Substitutions in a minibinder against an archaeal SRPBCC family protein

The target, an archaeal SRPBCC family protein, presents a site of mixed chemistry: a helical surface rich in aliphatic and aromatic side chains, bordered by loops carrying charged and polar groups. A binder must cover the nonpolar surface without stranding those groups away from water or a bonding partner.

Target sequence: MRGWPFYADNSVVIDAPKEVVWKAISSPGNLNDSHPFCLENKVLNWPGEESVDTLEYLNGFVIVRRFQTWDEGDGYSLMTGREGGRQSFVKWEISEVSAERTLLKITVHPHLLSDRNRITASLAYLFYIRPKLRKYLFSVTRGFAWQIKNKKKIPRNHFGEHPWFS

Starting binder, 69 residues: DDDADAHFTPEEFQRFADAFQKFRKKKNGGEVPTEEELRELRRLAKKFVAYLDKKFGNNAEAFFKFFFQ

Backbone model:
């Protein structure tokens, strides 16, 4: 990872006050209502920086989310991946744009085993992994916006299927 | 095992790597890549992505294991 920061992000402006968006991302089991690729989000421990939950995707792929930081009202960070597998660092941040508008940003830093050829890793990341992750994060961020606006569970694959998660 | 749909040879991968490194070097040096250079990079990238989609499209675990394990 030295010399090449591997991350992907996406963001959305949500037409809601910051405290409403915070409640939507900090409630236990929130992925069940807002994540368009979620089959099931099970809470093991919640809330706060020791939170742990699982996310089963529509295709049966399961990850565990182990929270690292919890900044009440502002966001959190977590490590996620398959149990016993490589873990990625993920940060969720919200910030006020105005009294009725809030920016939600999600950033993923995938864990890369570093001793592979840097050019190979960079090409796979820049041309395949990052675009796929950006597309995923587009759907996740807009899922929260949609759920907050409509006040109901987002339909599965609402913004289209994703080859890795649907 | 359907090679007719997509494949990406080691020679093509080397060409892709070379094209990308040339692009990066020019961008870091403040130069503008030529239209031909951009066209070649886009072509190789598109082919590379099609290959990865065919090989790993519905199996993210296998993809990450192959590239980042």
């Amino acid at each position: 990872m030295r010399g090449w920061p591997f991350y992907a992000d996406n963001s959305v402006v949500i037409d809601a006050p910051k405290e409403v968006v915070w409640k939507a991302i900090s409630s236990p089991g929130n992925l069940n209502d807002s994540h368009p690729f979620c089959l099931e989000n099970k809470v093991l421990n919640w809330p706060g920086e020791e939170s742990v939950d699982t996310l089963e995707y529509l295709n049966g792929f399961v990850i565990v989310r182990r929270f690292q930081t919890w900044d009440e009202g502002d966001g959190y960070s977590l490590m996620t991946g398959r149990e016993g597998g490589r873990q990625s660092f993920v940060k969720w941040e919200i910030s006020e744009v105005s009294a009725e508008r809030t920016l939600l940003k999600i950033t993923v830093h995938p864990h890369l085993l570093s001793d592979r050829n840097r050019i190979t890793a960079s090409l796979a990341y820049l041309f395949y992994i990052r675009p796929k992750l950006r597309k995923y994060l587009f759907s996740v961020t807009r899922g929260f916006a949609w759920q907050i606006k409509n006040k109901k569970k987002i339909p599965r694959n609402h913004f289209g299927e994703h080859p890795w998660f649907s | 095992d359907d090679d007719a749909d997509a494949h990406f040879t080691p020679e093509e991968f080397q060409r892709f790597a070379d094209a990308f490194q040339k692009f990066r070097k020019k961008k870091n040096g403040g130069e503008v890549p030529t239209e031909e250079e951009l066209r070649e990079l886009r072509r190789l990238a598109k082919k590379f992505v099609a290959y990865l989609d065919k090989k790993f499209g519905n199996n993210a675990e296998a993809f990450f294991k192959f590239f980042f394990q």

All structures and changes in binding are computed, and none is confirmed by measurement. At the start, binder helices 1 and 2 lie against the target helix around L123, F127 and Y128, while helix 3 and the tail reach target R82, L112, I129 and W164. Each trial modifies the working design, the best so far, and is compared with it.

1. The prediction for A60->P is probably no real difference in affinity. Alanine in helix 3 rests against target W164, and proline, also small and nonpolar, does the same. Binder F64 gains a contact with target L112 to no evident benefit, and the substitution is not kept.

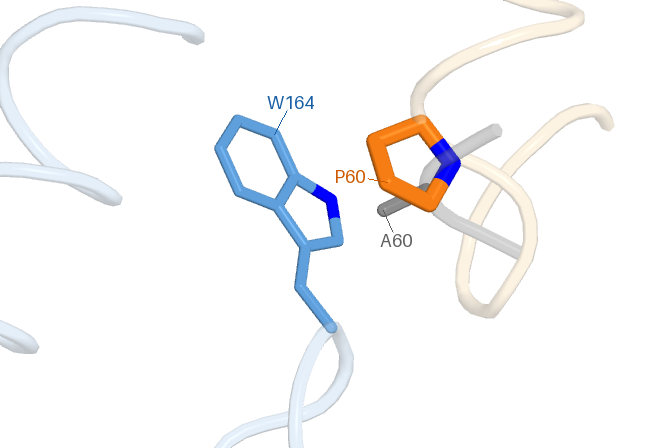
A60->P beside target W164, with the old side chain gray, the new one orange and target residues blue. Only one of the repeated predictions is pictured each time, with dashes for its possible hydrogen bonds; the text goes by what most predictions agree on, which may be fewer bonds.

2. With F16->L, G57->A and F66->Y, the binder is predicted to hold the target less tightly. In helix 1, F16 spans target L123 and F127, whereas the smaller leucine reaches only L123. Loop residue 57 gives up its faint contacts, and residue 66 keeps its backbone hydrogen bond to target R116. Reduced cover of target F127 is a plausible cause, though not an isolated one. The set is discarded.

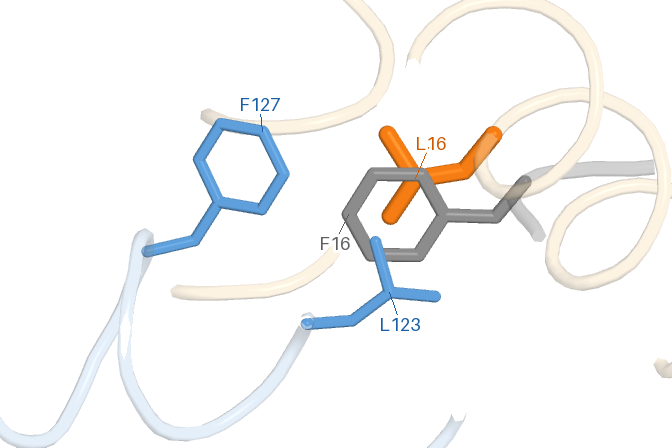
F16->L with target L123 and F127.

3. It would seem that A17->P, F20->L and L52->I leave predicted affinity far lower. No reliable binding geometry emerges, so only the old contacts offer clues: F20 covers target L123, L126 and F127, and L52 meets target Y128. Proline may disrupt helix 1 by removing a backbone hydrogen bond donor, and the other substitutions may spoil nonpolar packing. None is retained.

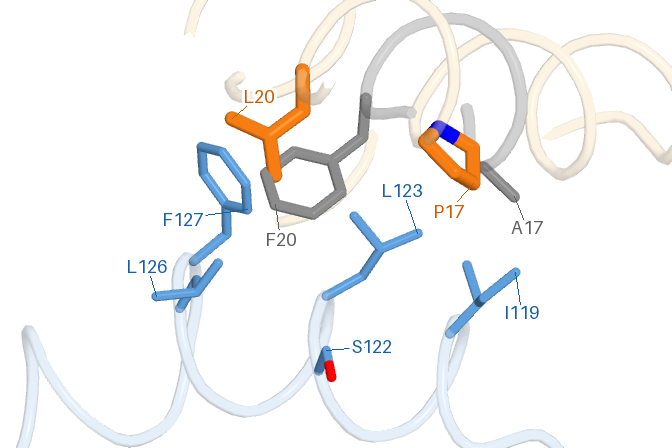
F20->L and A17->P with target I119, L123, L126 and F127.

4. In the mutant carrying F13->L, A60->P and F67->G, predicted binding is enhanced. Residue 13 in helix 1 keeps target T120 but releases L123, and residue 60 moves from target W164 to target F61. Glycine at 67 in helix 3 gives up target A124, while binder V49, F66 and F68 also lose interactions. These changes, mostly losses, do not explain the gain. All three substitutions enter the working design.

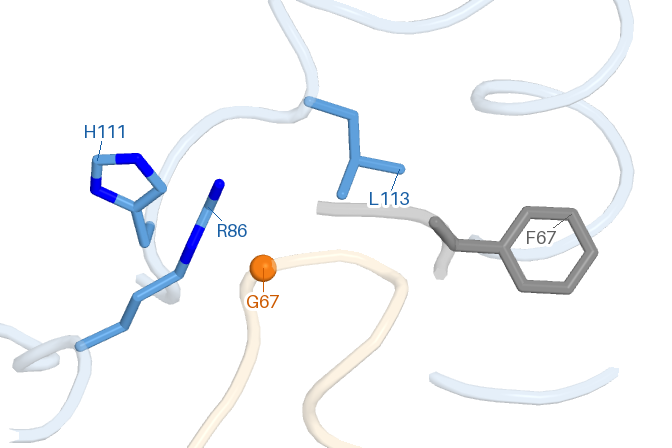
F67->G near target R86, H111 and L113, with the old binder overlaid on the new pose.

5. Taken together, A45->P, E61->T and F68->Q amount to a predicted downgrade in binding. The binder shifts, with P45 still against target F127 and Q68 settling on target L113. Threonine at 61 touches target F61 and R82 but cannot reproduce the glutamate's salt bridge to R82. That loss, or strain from proline within helix 2, may outweigh the new contacts. The working design is unchanged.

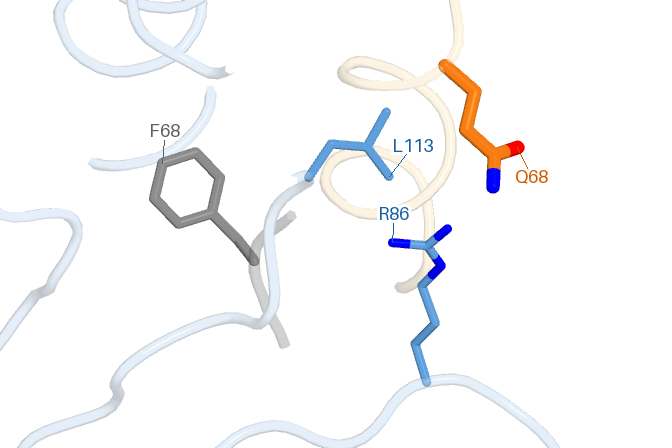
F68->Q near target R86 and L113, with the old binder overlaid on the new pose.

6. Grafting F48->M onto the working design loosens its modelled grip on the target. From helix 2, phenylalanine covers target L123 and A124, while methionine retains only L123. This lone substitution suggests that a broad, rigid ring fills the space over the small alanine better than a flexible chain does. F48 stays.

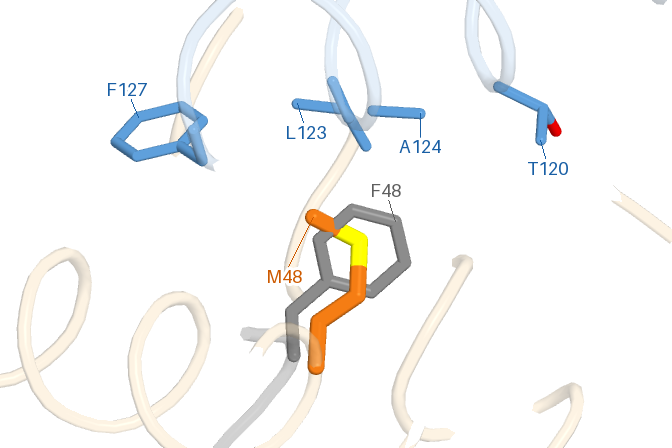
F48->M with target T120, L123, A124 and F127.

7. For A45->Y, F63->V and F66->L, the prediction is a probable loss in affinity. Tyrosine keeps the alanine's contact with target F127, but binder V49 loses its own, perhaps crowded out by the larger neighbor. In helix 3, residue 66 comes off target A124, while valine at 63 keeps target I129 and W164 and adds Y128. The cost cannot be assigned to one substitution, and all are dropped.

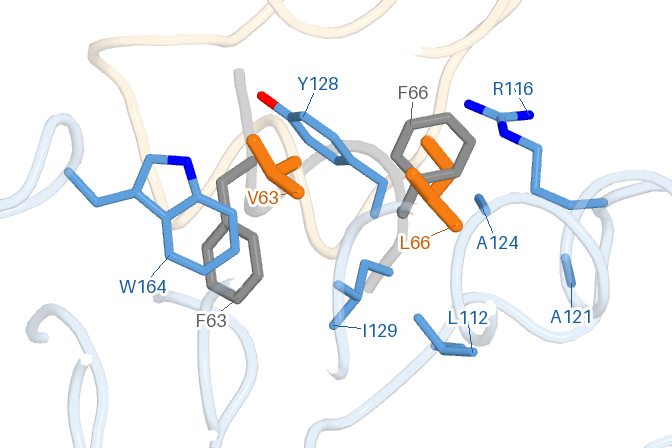
F66->L and F63->V with target R116, A124, Y128, I129 and W164.

8. With F56->Y, the modelled binder appears to bind just as tightly. This helix 2 residue only grazes target Y128 and W164, and tyrosine adds a similarly faint contact with target R116. Binder F68 picks up target L133. A hydroxyl seems to matter little at the rim of the interface, and it is not adopted.

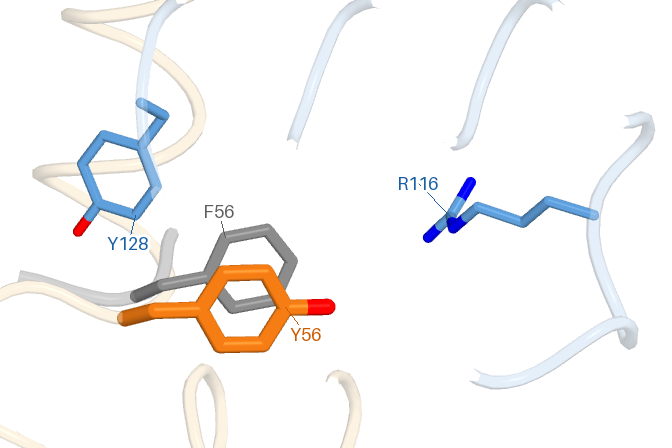
F56->Y with target R116 and Y128.

9. It would seem that F63->L leaves computed affinity where it was. Phenylalanine lies against target I129 and W164, whereas leucine holds only W164. Meanwhile binder V49 regains target Y128, so the loss and gain in nonpolar contact may cancel. The working design keeps F63.

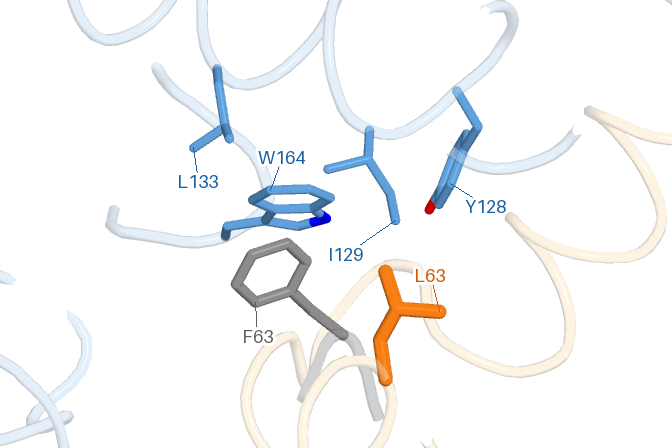
F63->L with target Y128, I129, L133 and W164.

10. In the mutant carrying D53->L, G57->T and F63->M, predicted binding is greatly diminished, and the binder cannot be placed with confidence. D53 in helix 2 hydrogen bonds to target Y128, which a leucine side chain cannot do. Threonine may also resist a loop conformation open to glycine, and methionine may fit target I129 and W164 differently. These causes cannot be separated, and the set is rejected.

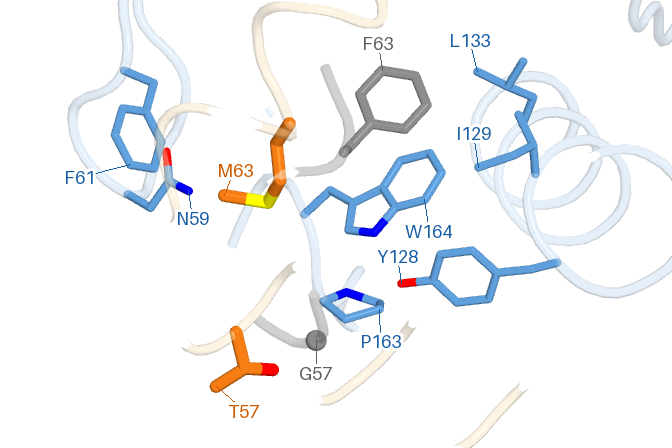
F63->M and G57->T with target Y128, I129, P163 and W164.

11. The combination of N58->K, G67->F and Q69->R can be regarded as a predicted upgrade to binding. The binder repositions, and its last residue, previously without a stable partner, now forms a salt bridge with target D115, a backbone hydrogen bond to target R86 and a backbone-to-backbone bond with target L113. The restored F67 lies on target R116, T120 and A124 and makes a backbone hydrogen bond to S114. Loop residue 58 still only brushes target P163. Elsewhere, binder Q21 and F64 gain contacts while L52, P60 and F63 lose some. Anchoring the binder's C-terminal end to the polar loop plausibly drives the gain, and all three substitutions are carried forward.

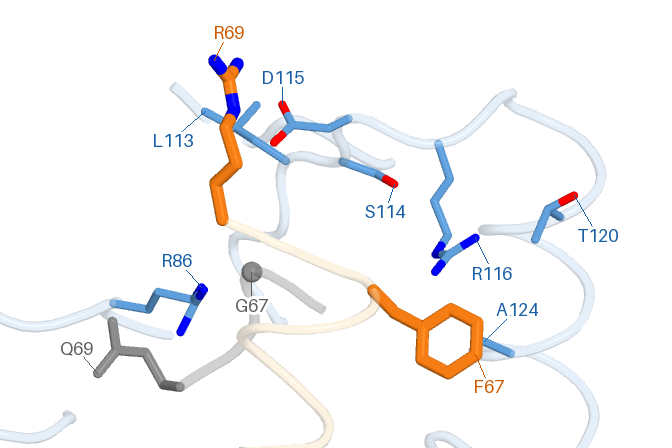
Q69->R and G67->F near target R86, L113, D115, R116 and A124, with the old binder overlaid on the new pose.

12. Grafting F23->Y onto the working design leaves its predicted grip unchanged. Neither ring makes lasting contact with the target from this helix 1 position, so the hydroxyl presumably has nothing there to engage. F23 remains.

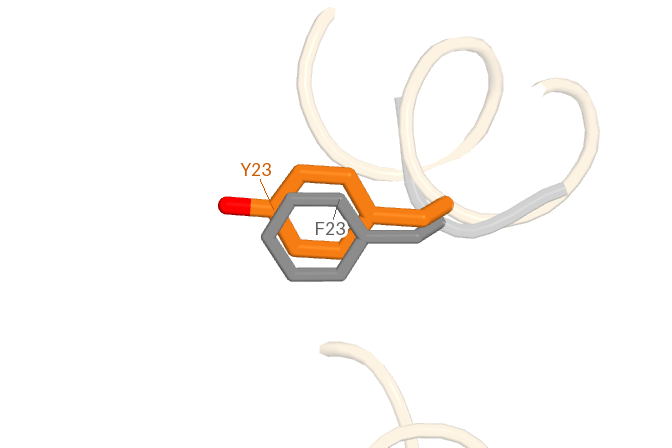
F23->Y, with no target residue near enough to draw.

13. The prediction for F48->K, G57->A and F68->Y is probably a large loss in affinity, with no dependable model of the complex. Lysine puts a charge where F48 covers nonpolar target L123 and A124. In the working design, tail residue F68 nestles among target residues including L112, L113, A121 and I129, where a hydroxyl may be hard to accommodate. Either change, or the loss of the loop glycine, could be responsible. None is kept.

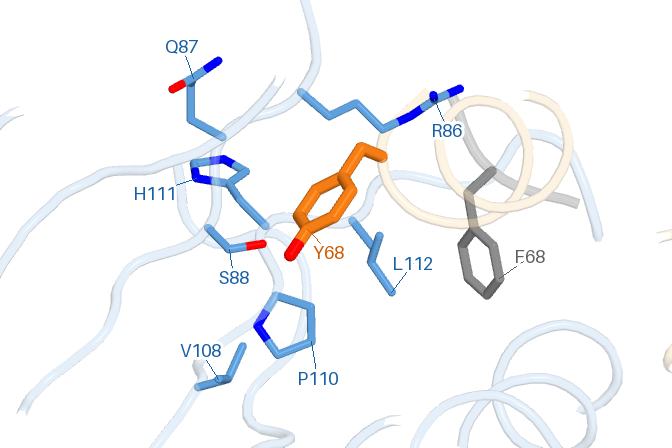
F68->Y near target R86, P110, H111 and L112, with the variant overlaid on the earlier design's pose.

14. With R69->M, the binder is expected to bind less tightly. Methionine merely rests against target R86, forfeiting the salt bridge to target D115 and the backbone hydrogen bonds to target R86 and L113. Binder F66 and F67 lose backbone hydrogen bonds too. The charge pair may therefore help hold the tail in register with the target loop, and R69 stays.

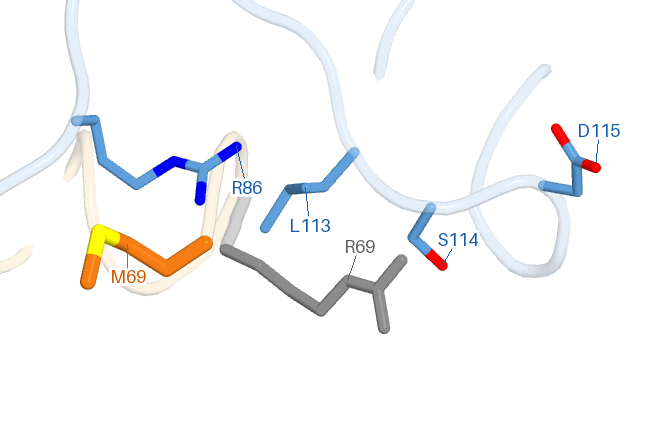
R69->M with target R86, L113, S114 and D115.

15. It would seem that F63->L, applied to the current working design, leaves predicted affinity higher. Here phenylalanine touches target Y128 and I129, and leucine keeps both while adding W164, although binder F66 and F67 lose backbone hydrogen bonds. In trial 9, phenylalanine already reaches target W164 and leucine brings no benefit, so the repositioning in trial 11 may have created a space better suited to the branched side chain. L63 joins the working design.

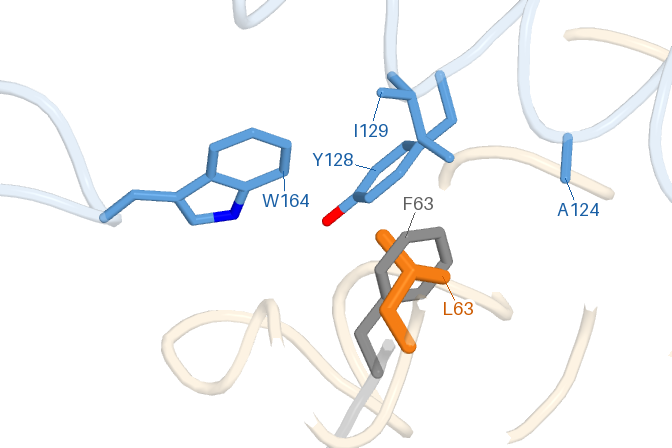
F63->L with target A124, Y128, I129 and W164.

16. In the F68->N mutant, computed binding is sharply diminished. Phenylalanine sits among target F6, L112, L113, S114, A121 and I129. Asparagine touches only target R86 and L113, with a backbone hydrogen bond to R86, and neighboring binder R69 loses its backbone hydrogen bonds. A small polar amide apparently cannot fill this largely nonpolar pocket, and contacts gained by helices 1 and 2 do not compensate. F68 is retained.

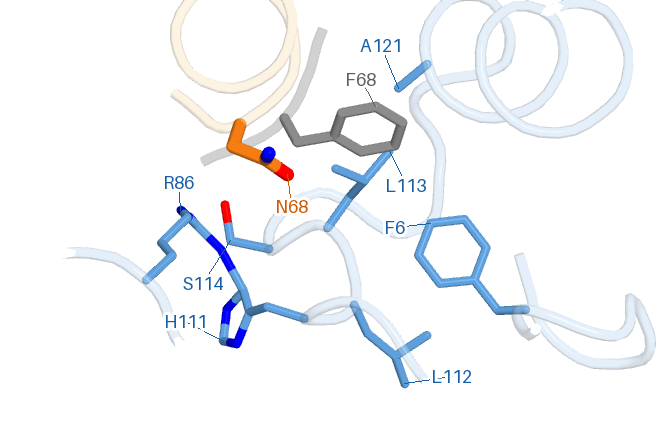
F68->N with target F6, R86, L112, L113 and A121.

The best design overall is that of trial 15, which is predicted to bind far better than the start. It carries F13->L, N58->K, A60->P, F63->L and Q69->R, with position 67 back at its original phenylalanine.

Final sequence: DDDADAHFTPEELQRFADAFQKFRKKKNGGEVPTEEELRELRRLAKKFVAYLDKKFGKNPEALFKFFFR

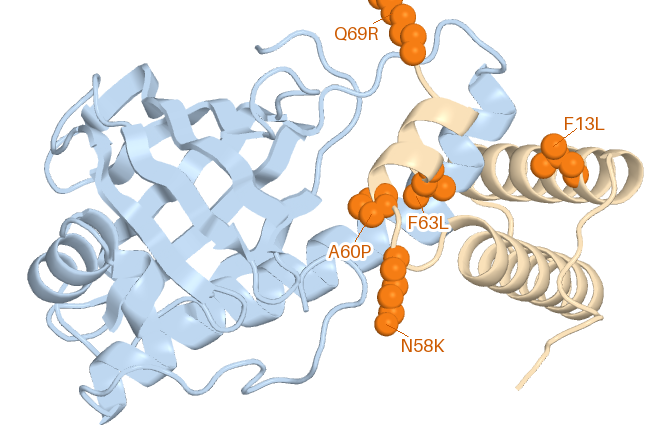
The final complex, with the target pale blue, the binder pale orange and side chains that differ from the start as orange spheres.

The predictions favor broad nonpolar cover of the target helix. Binder F16, F20 and F48 supply rings around target L123, A124 and F127, with the clearest evidence for F48, while the smaller A45, V49 and L52 line target F127 and Y128. In the final arrangement, leucine is preferred to phenylalanine at binder position 63, against target Y128, I129 and W164. At the tail, the predictions favor phenylalanine at 68 for the pocket by target L112 and I129, and arginine at 69 to pair with target D115. Binder D53 and E61 offer acidic partners to target K132 and R82, although neither is tested alone.

The clearest things to avoid are a small polar residue at binder position 68, loss of the arginine at 69 and loss of the ring at 48. Proline at 17 or 45 and replacement of G57 also look unfavorable, but appear only in combination with other substitutions. Tyrosine at 23 or 56, away from the core of the interface, offers no predicted advantage.